Shaping a nanobody against the Prp31 Nop domain

An exposed phenylalanine at the end of a helix is the landmark of this site on the Nop domain of Xenopus laevis Prp31, a U4/U6 small nuclear ribonucleoprotein component. Beside it runs a hydrophobic strip bordered largely by lysines and arginines. Every structure and binding effect here comes from computation, not experiment.

Target sequence: IAPNLSIIVGASTAAKIMGIAGGLTNLSKMPACNVMLLGAQRKTLTGFSSTSVLPHTGYIYHSEIVQSLPSDLHRKAARLVSAKCTLASRVDSFHENPEGKIGYDLKEEIERKFDKWQE

Starting nanobody, numbered sequentially rather than by an antibody scheme: EVQLVESGGGVVQPGGSLRLSCAASGFTGSPTYEYWYRQAAGIERELIASIHKGDYTGYVDSVKGRFTISRDNSENTMYLQMNSLRAEDTGLYYCAKYVESDDDDDLYPDYNDYWGQGTLVTVSS

Initially, the binder's Leu47, Ser50 and Val60 surround that landmark, target Phe94. The binder's CDR3 loop lays Tyr98 and Tyr111 along the strip, while its acidic residues pair with target Lys84, Arg90 and Lys113. This nanobody is the current lead until a design beats it, and every swap is in the binder.

If Leu107→Trp and Asp113→Glu are tested together, the design should come out far behind the current lead. Either residue at 107 only grazes target Lys76, and Glu113 keeps the salt bridge to target Arg90. However, the binder shifts and loses bridges to target Lys29 and Glu109, suggesting that the added bulk fits poorly.

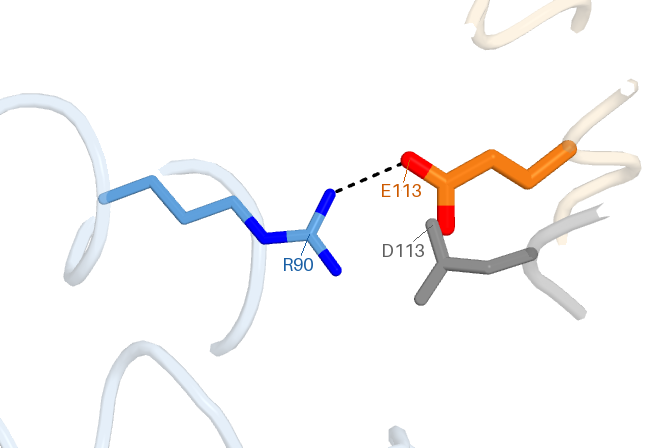
Asp113→Glu beside target Arg90, with the old side chain gray, the new one orange and the target blue. Here and below, any dashes link polar atoms that lie close in one sampled model; the text counts only contacts that most of the models share.

The design combining Gly58→Asn, Tyr98→Phe and Tyr111→Phe is predicted to bind less strongly than the current lead. Asn58 settles against target Phe94, and both new rings stay on the strip. Position 98 loses its hydrogen bond to the backbone of target Ala83, and binder Lys53 loses its bridge to target Glu109. No single swap can be blamed.

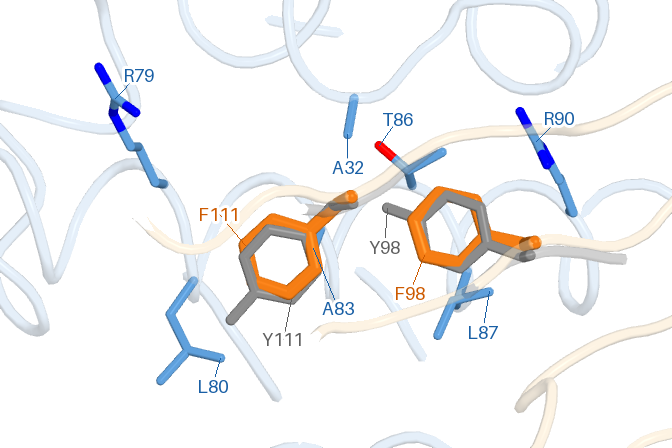
Tyr98→Phe and Tyr111→Phe near target Ala32, Arg79, Leu80, Ala83 and Leu87.

Tyr33→Met, in CDR1: modelled binding deteriorates. The flexible methionine keeps tyrosine's contact with target Leu87 and adds Val91. Elsewhere, some contacts form while others are lost, including binder Tyr111 against target Leu80, so the losses may outweigh the gains.

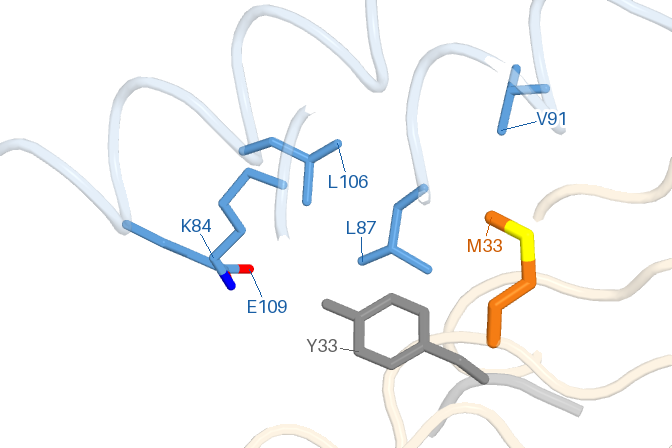
Tyr33→Met near target Leu87 and Val91.

Tested alone, Tyr98→Phe should come out ahead of the current lead. Without its hydroxyl, the ring gives up the hydrogen bond to target Ala83 and contact with Thr86, and sits among Ala32, Ala83 and Leu87. This nonpolar patch plausibly suits a plain ring better. Phe98 is carried forward.

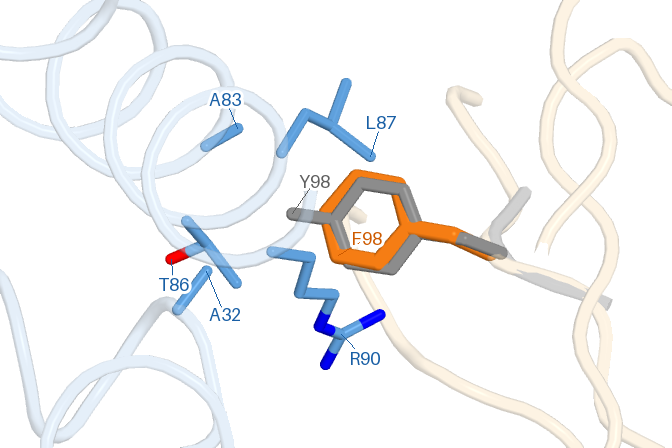
Tyr98→Phe among target Ala32, Ala83, Thr86 and Leu87.

The Pro109→Gln design is expected to bind less strongly than the current lead. This CDR3 proline hardly reaches target Arg79, whereas glutamine hydrogen bonds to it through the backbone. Yet binder Phe98 leaves target Ala32, and binder Tyr111 leaves Arg79. In this setting, the new bond may come at the expense of neighbouring packing.

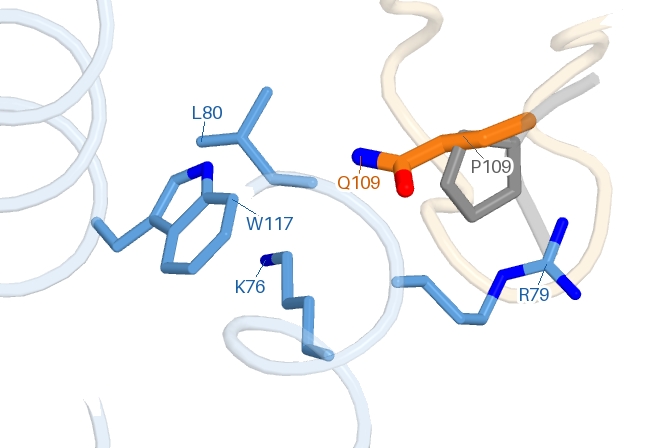
Pro109→Gln near target Lys76 and Arg79.

Phe98→Tyr with Ser101→Asp: predicted binding deteriorates sharply. Tyrosine regains its bond to the backbone of target Ala83 but no longer nestles against Ala32 or Ala83. Undoing the earlier gain probably explains part of the drop. Neither residue at 101 has a lasting target contact, so any cost there is unexplained.

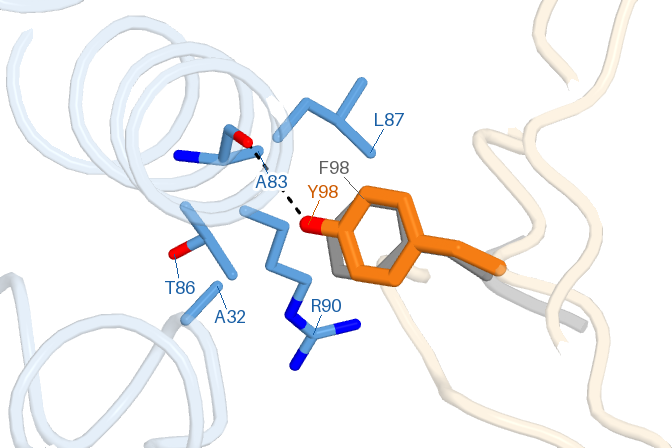
Phe98→Tyr among target Ala32, Ala83 and Leu87.

If Tyr33→Ala and Tyr56→Arg are tested, the design should come out about level with the current lead. Alanine largely withdraws from target Leu87, which binder Thr32 now contacts. In CDR2, Arg56 trades tyrosine's contacts with target Ile102 and Lys101 for a salt bridge to target Asp105, but sits near Lys101's like charge. Gains and losses may cancel, and neither swap is kept.

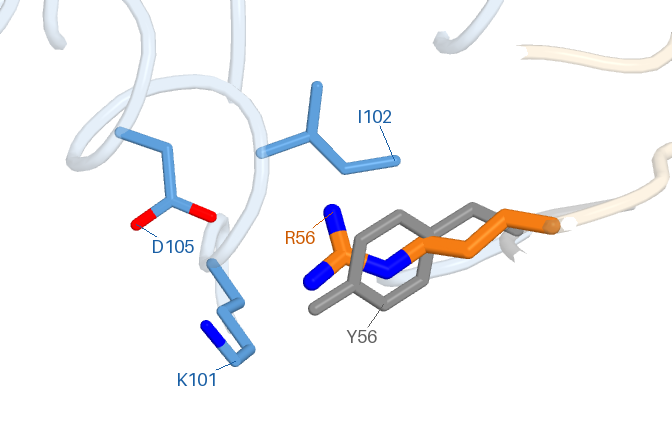
Tyr56→Arg near target Lys101, Ile102 and Asp105.

The design with His52→Phe and Thr57→Lys is predicted to bind about as strongly as the current lead. Where histidine merely brushed the surface, phenylalanine meets target Leu87, Val91, Ile102 and Leu106, while position 57 stays peripheral. Some packing against target Arg90 and Phe94 disappears, perhaps offsetting the gain. The lead is unchanged.

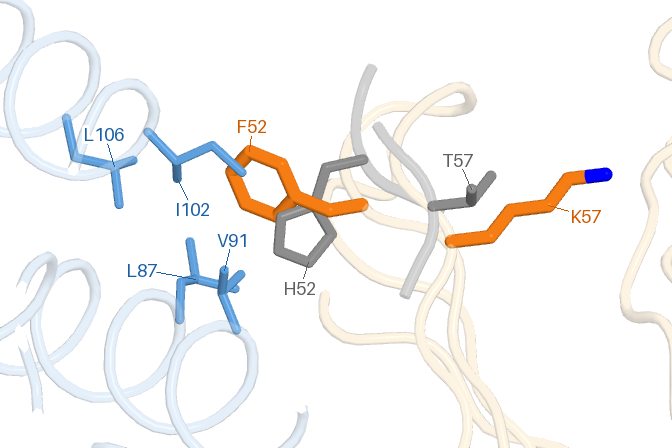
His52→Phe and Thr57→Lys, with target Leu87, Val91, Ile102 and Leu106.

Gly29→Tyr, Gly58→Asn and Pro109→Gln: computed binding improves, and all three are kept. Asn58 supplies a side chain that rests on target Phe94 and hydrogen bonds to Glu96. Gln109 now lies against target Lys76 and bonds to its backbone, while Tyr29 makes no consistent contact. Since Gln109 alone was unfavorable, its companions evidently matter, though their shares cannot be separated.

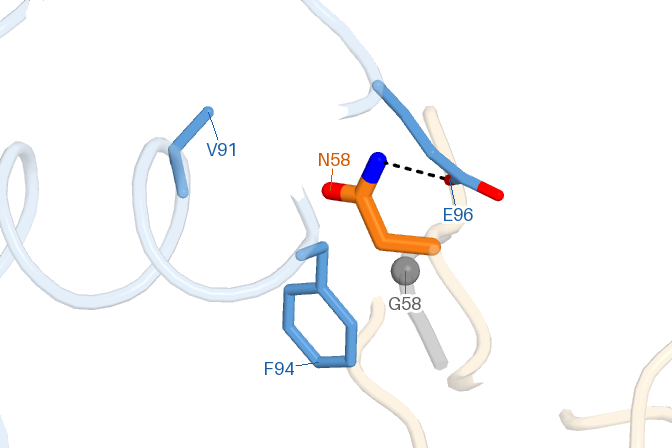
Gly58→Asn near target Val91, Phe94 and Glu96.

Tested together, Tyr33→Phe and Thr57→Ile should come out slightly ahead. Phe33 keeps target Leu87 and adds Arg90, while Ile57, like threonine, only skims target Glu96. Farther away, binder Asp106 gains a hydrogen bond to target Trp117, and binder Asn58 loses its bond to Glu96. The small gain has no clear single source, but this becomes the current lead.

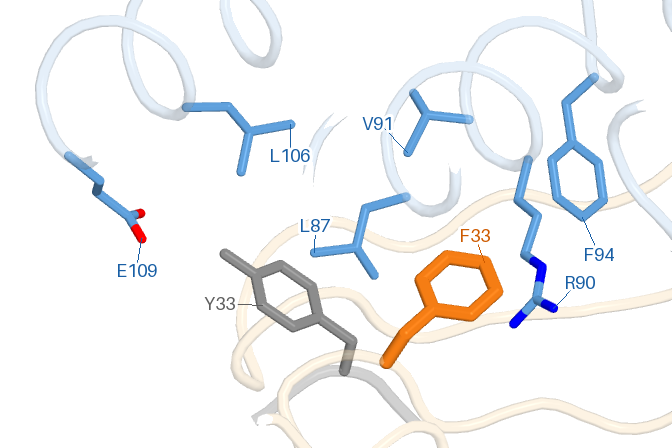
Tyr33→Phe near target Leu87, Arg90 and Val91.

The design with Glu100→Gln, Asp105→Lys and Gln109→Leu is expected to bind far less strongly than the current lead. At 100, the salt bridge to target Lys84 becomes a neutral hydrogen bond. Binder positions 105 and 109 both lose hydrogen bonds to target Lys76, and leucine scarcely reaches Arg79. Making CDR3 less acidic and less able to hydrogen bond probably suits this basic surface poorly.

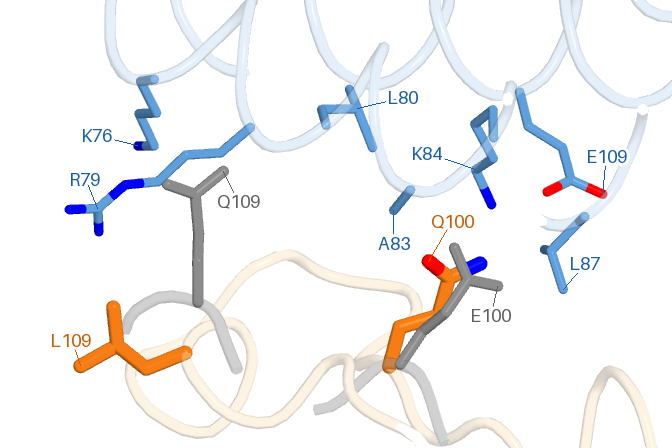
Glu100→Gln and Gln109→Leu near target Lys76, Arg79 and Lys84.

Pro31→Ile, Ile57→Thr and Gln109→Pro: modelled binding deteriorates. Positions 31 and 57 make little or no target contact either way. Proline cannot reproduce glutamine's hydrogen bonds to target Lys76 and Arg79, and binder Phe98 slips off target Ala32. Removing one proline and adding another could also alter the loops, so the cause remains open.

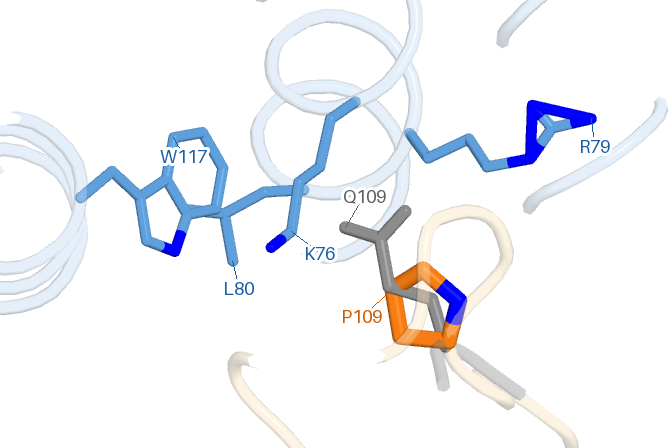
Gln109→Pro near target Lys76 and Arg79.

If Asp102→Val, Asp106→Trp and Tyr111→Val are tested, the design should fall far behind the current lead. Both aspartates had formed salt bridges with target Lys113, and Asp106 had also bonded to Trp117. Val111 abandons target Arg79, Leu80 and Ala83, and Trp106 takes over that patch as the binder shifts. A large ring apparently cannot make up for these combined losses.

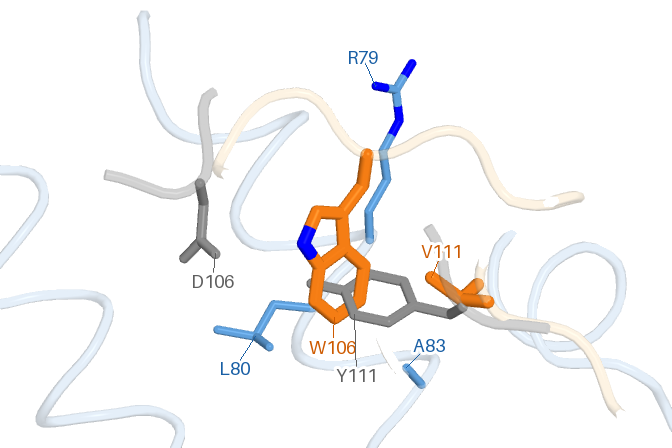
Asp106→Trp and Tyr111→Val near target Arg79, Leu80 and Ala83, with the old binder laid onto the new pose.

The design with Phe33→Ser and Ile57→Thr is predicted to bind more strongly, and it becomes the current lead. Serine hardly touches target Leu87, but binder Thr32 moves against it, binder Tyr35 returns to target Arg90, and the backbone of binder Tyr59 bonds to target Glu96. With Thr57 restored, only Ser33 distinguishes this design from the last lead that carried Tyr33. A small residue here may let its neighbours settle.

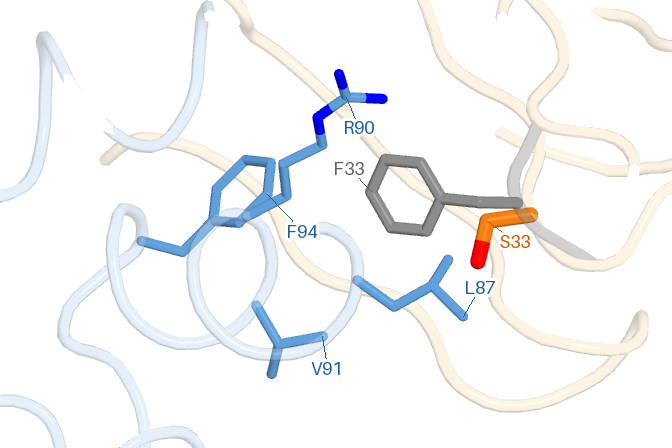
Phe33→Ser near target Leu87 and Arg90.

Gln109→Asp: predicted binding holds roughly steady, and glutamine stays. Aspartate gives up the close contacts with target Lys76 and Arg79, while binder Asp104 gains a salt bridge to target Arg112. Glutamine's contacts therefore seem replaceable when the loop finds others.

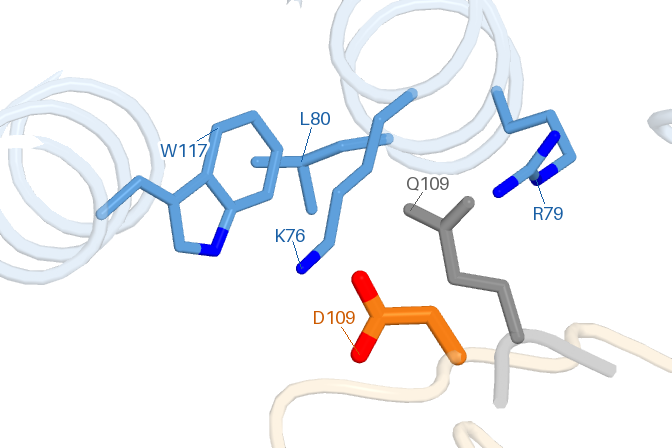
Gln109→Asp near target Lys76, Arg79 and Trp117.

Tested together, His52→Val and Asp106→Glu should come out behind the current lead. Valine preserves histidine's contact with target Ile102, although binder Tyr56 loses its own. Glutamate keeps the charge but forfeits the bridge to target Lys113 and the hydrogen bond to Trp117. Side-chain length probably matters at 106, though this pair does not isolate it.

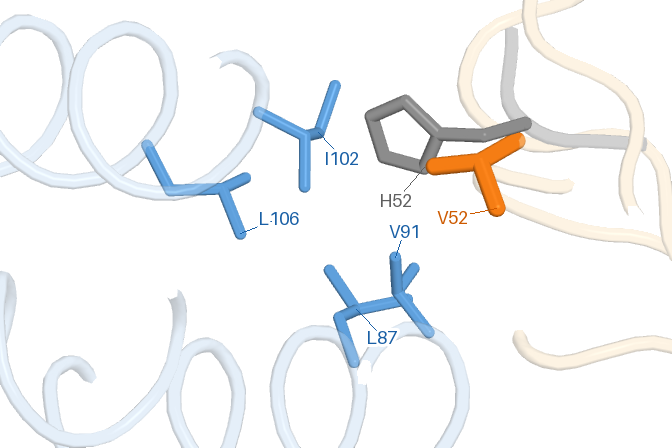
His52→Val near target Val91, Ile102 and Leu106.

The best design overall carries Gly29→Tyr, Tyr33→Ser, Gly58→Asn, Tyr98→Phe and Pro109→Gln. It is predicted to bind far better than the starting nanobody, and its interface is modelled with confidence.

Final sequence: EVQLVESGGGVVQPGGSLRLSCAASGFTYSPTSEYWYRQAAGIERELIASIHKGDYTNYVDSVKGRFTISRDNSENTMYLQMNSLRAEDTGLYYCAKFVESDDDDDLYQDYNDYWGQGTLVTVSS

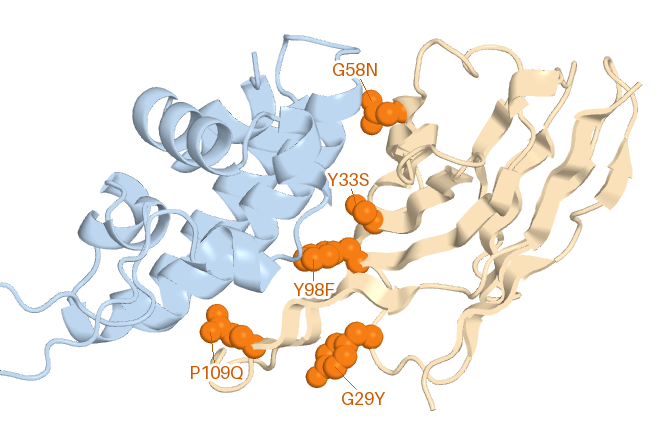
The whole final complex, with the target pale blue, the binder pale orange and side chains that differ from the start as orange spheres.

The predictions favor a binder that covers the hydrophobic strip with aromatic rings: Phe98, in preference to tyrosine, against target Ala32, Ala83 and Leu87, and Tyr111 across target Arg79, Leu80 and Ala83. Binder Leu47, Ser50, Asn58 and Val60 enclose target Phe94, while binder His52 and Tyr56 cover target Ile102. At binder position 33, a small serine is favored over tyrosine, and methionine is disfavored.

Around that core, the favored designs match charges. Binder Glu44, Glu100 and Asp113 meet target Lys29, Lys84 and Arg90, respectively, and binder Asp102 and Asp106 share target Lys113. Binder Lys53 and Lys64 answer target Glu109 and Glu96. Although the evidence comes from combined swaps, the predictions argue against removing the CDR3 acids, lengthening the aspartates at 106 or 113, or shrinking Tyr111. They also give little reason to add bulk where a new contact would displace existing ones.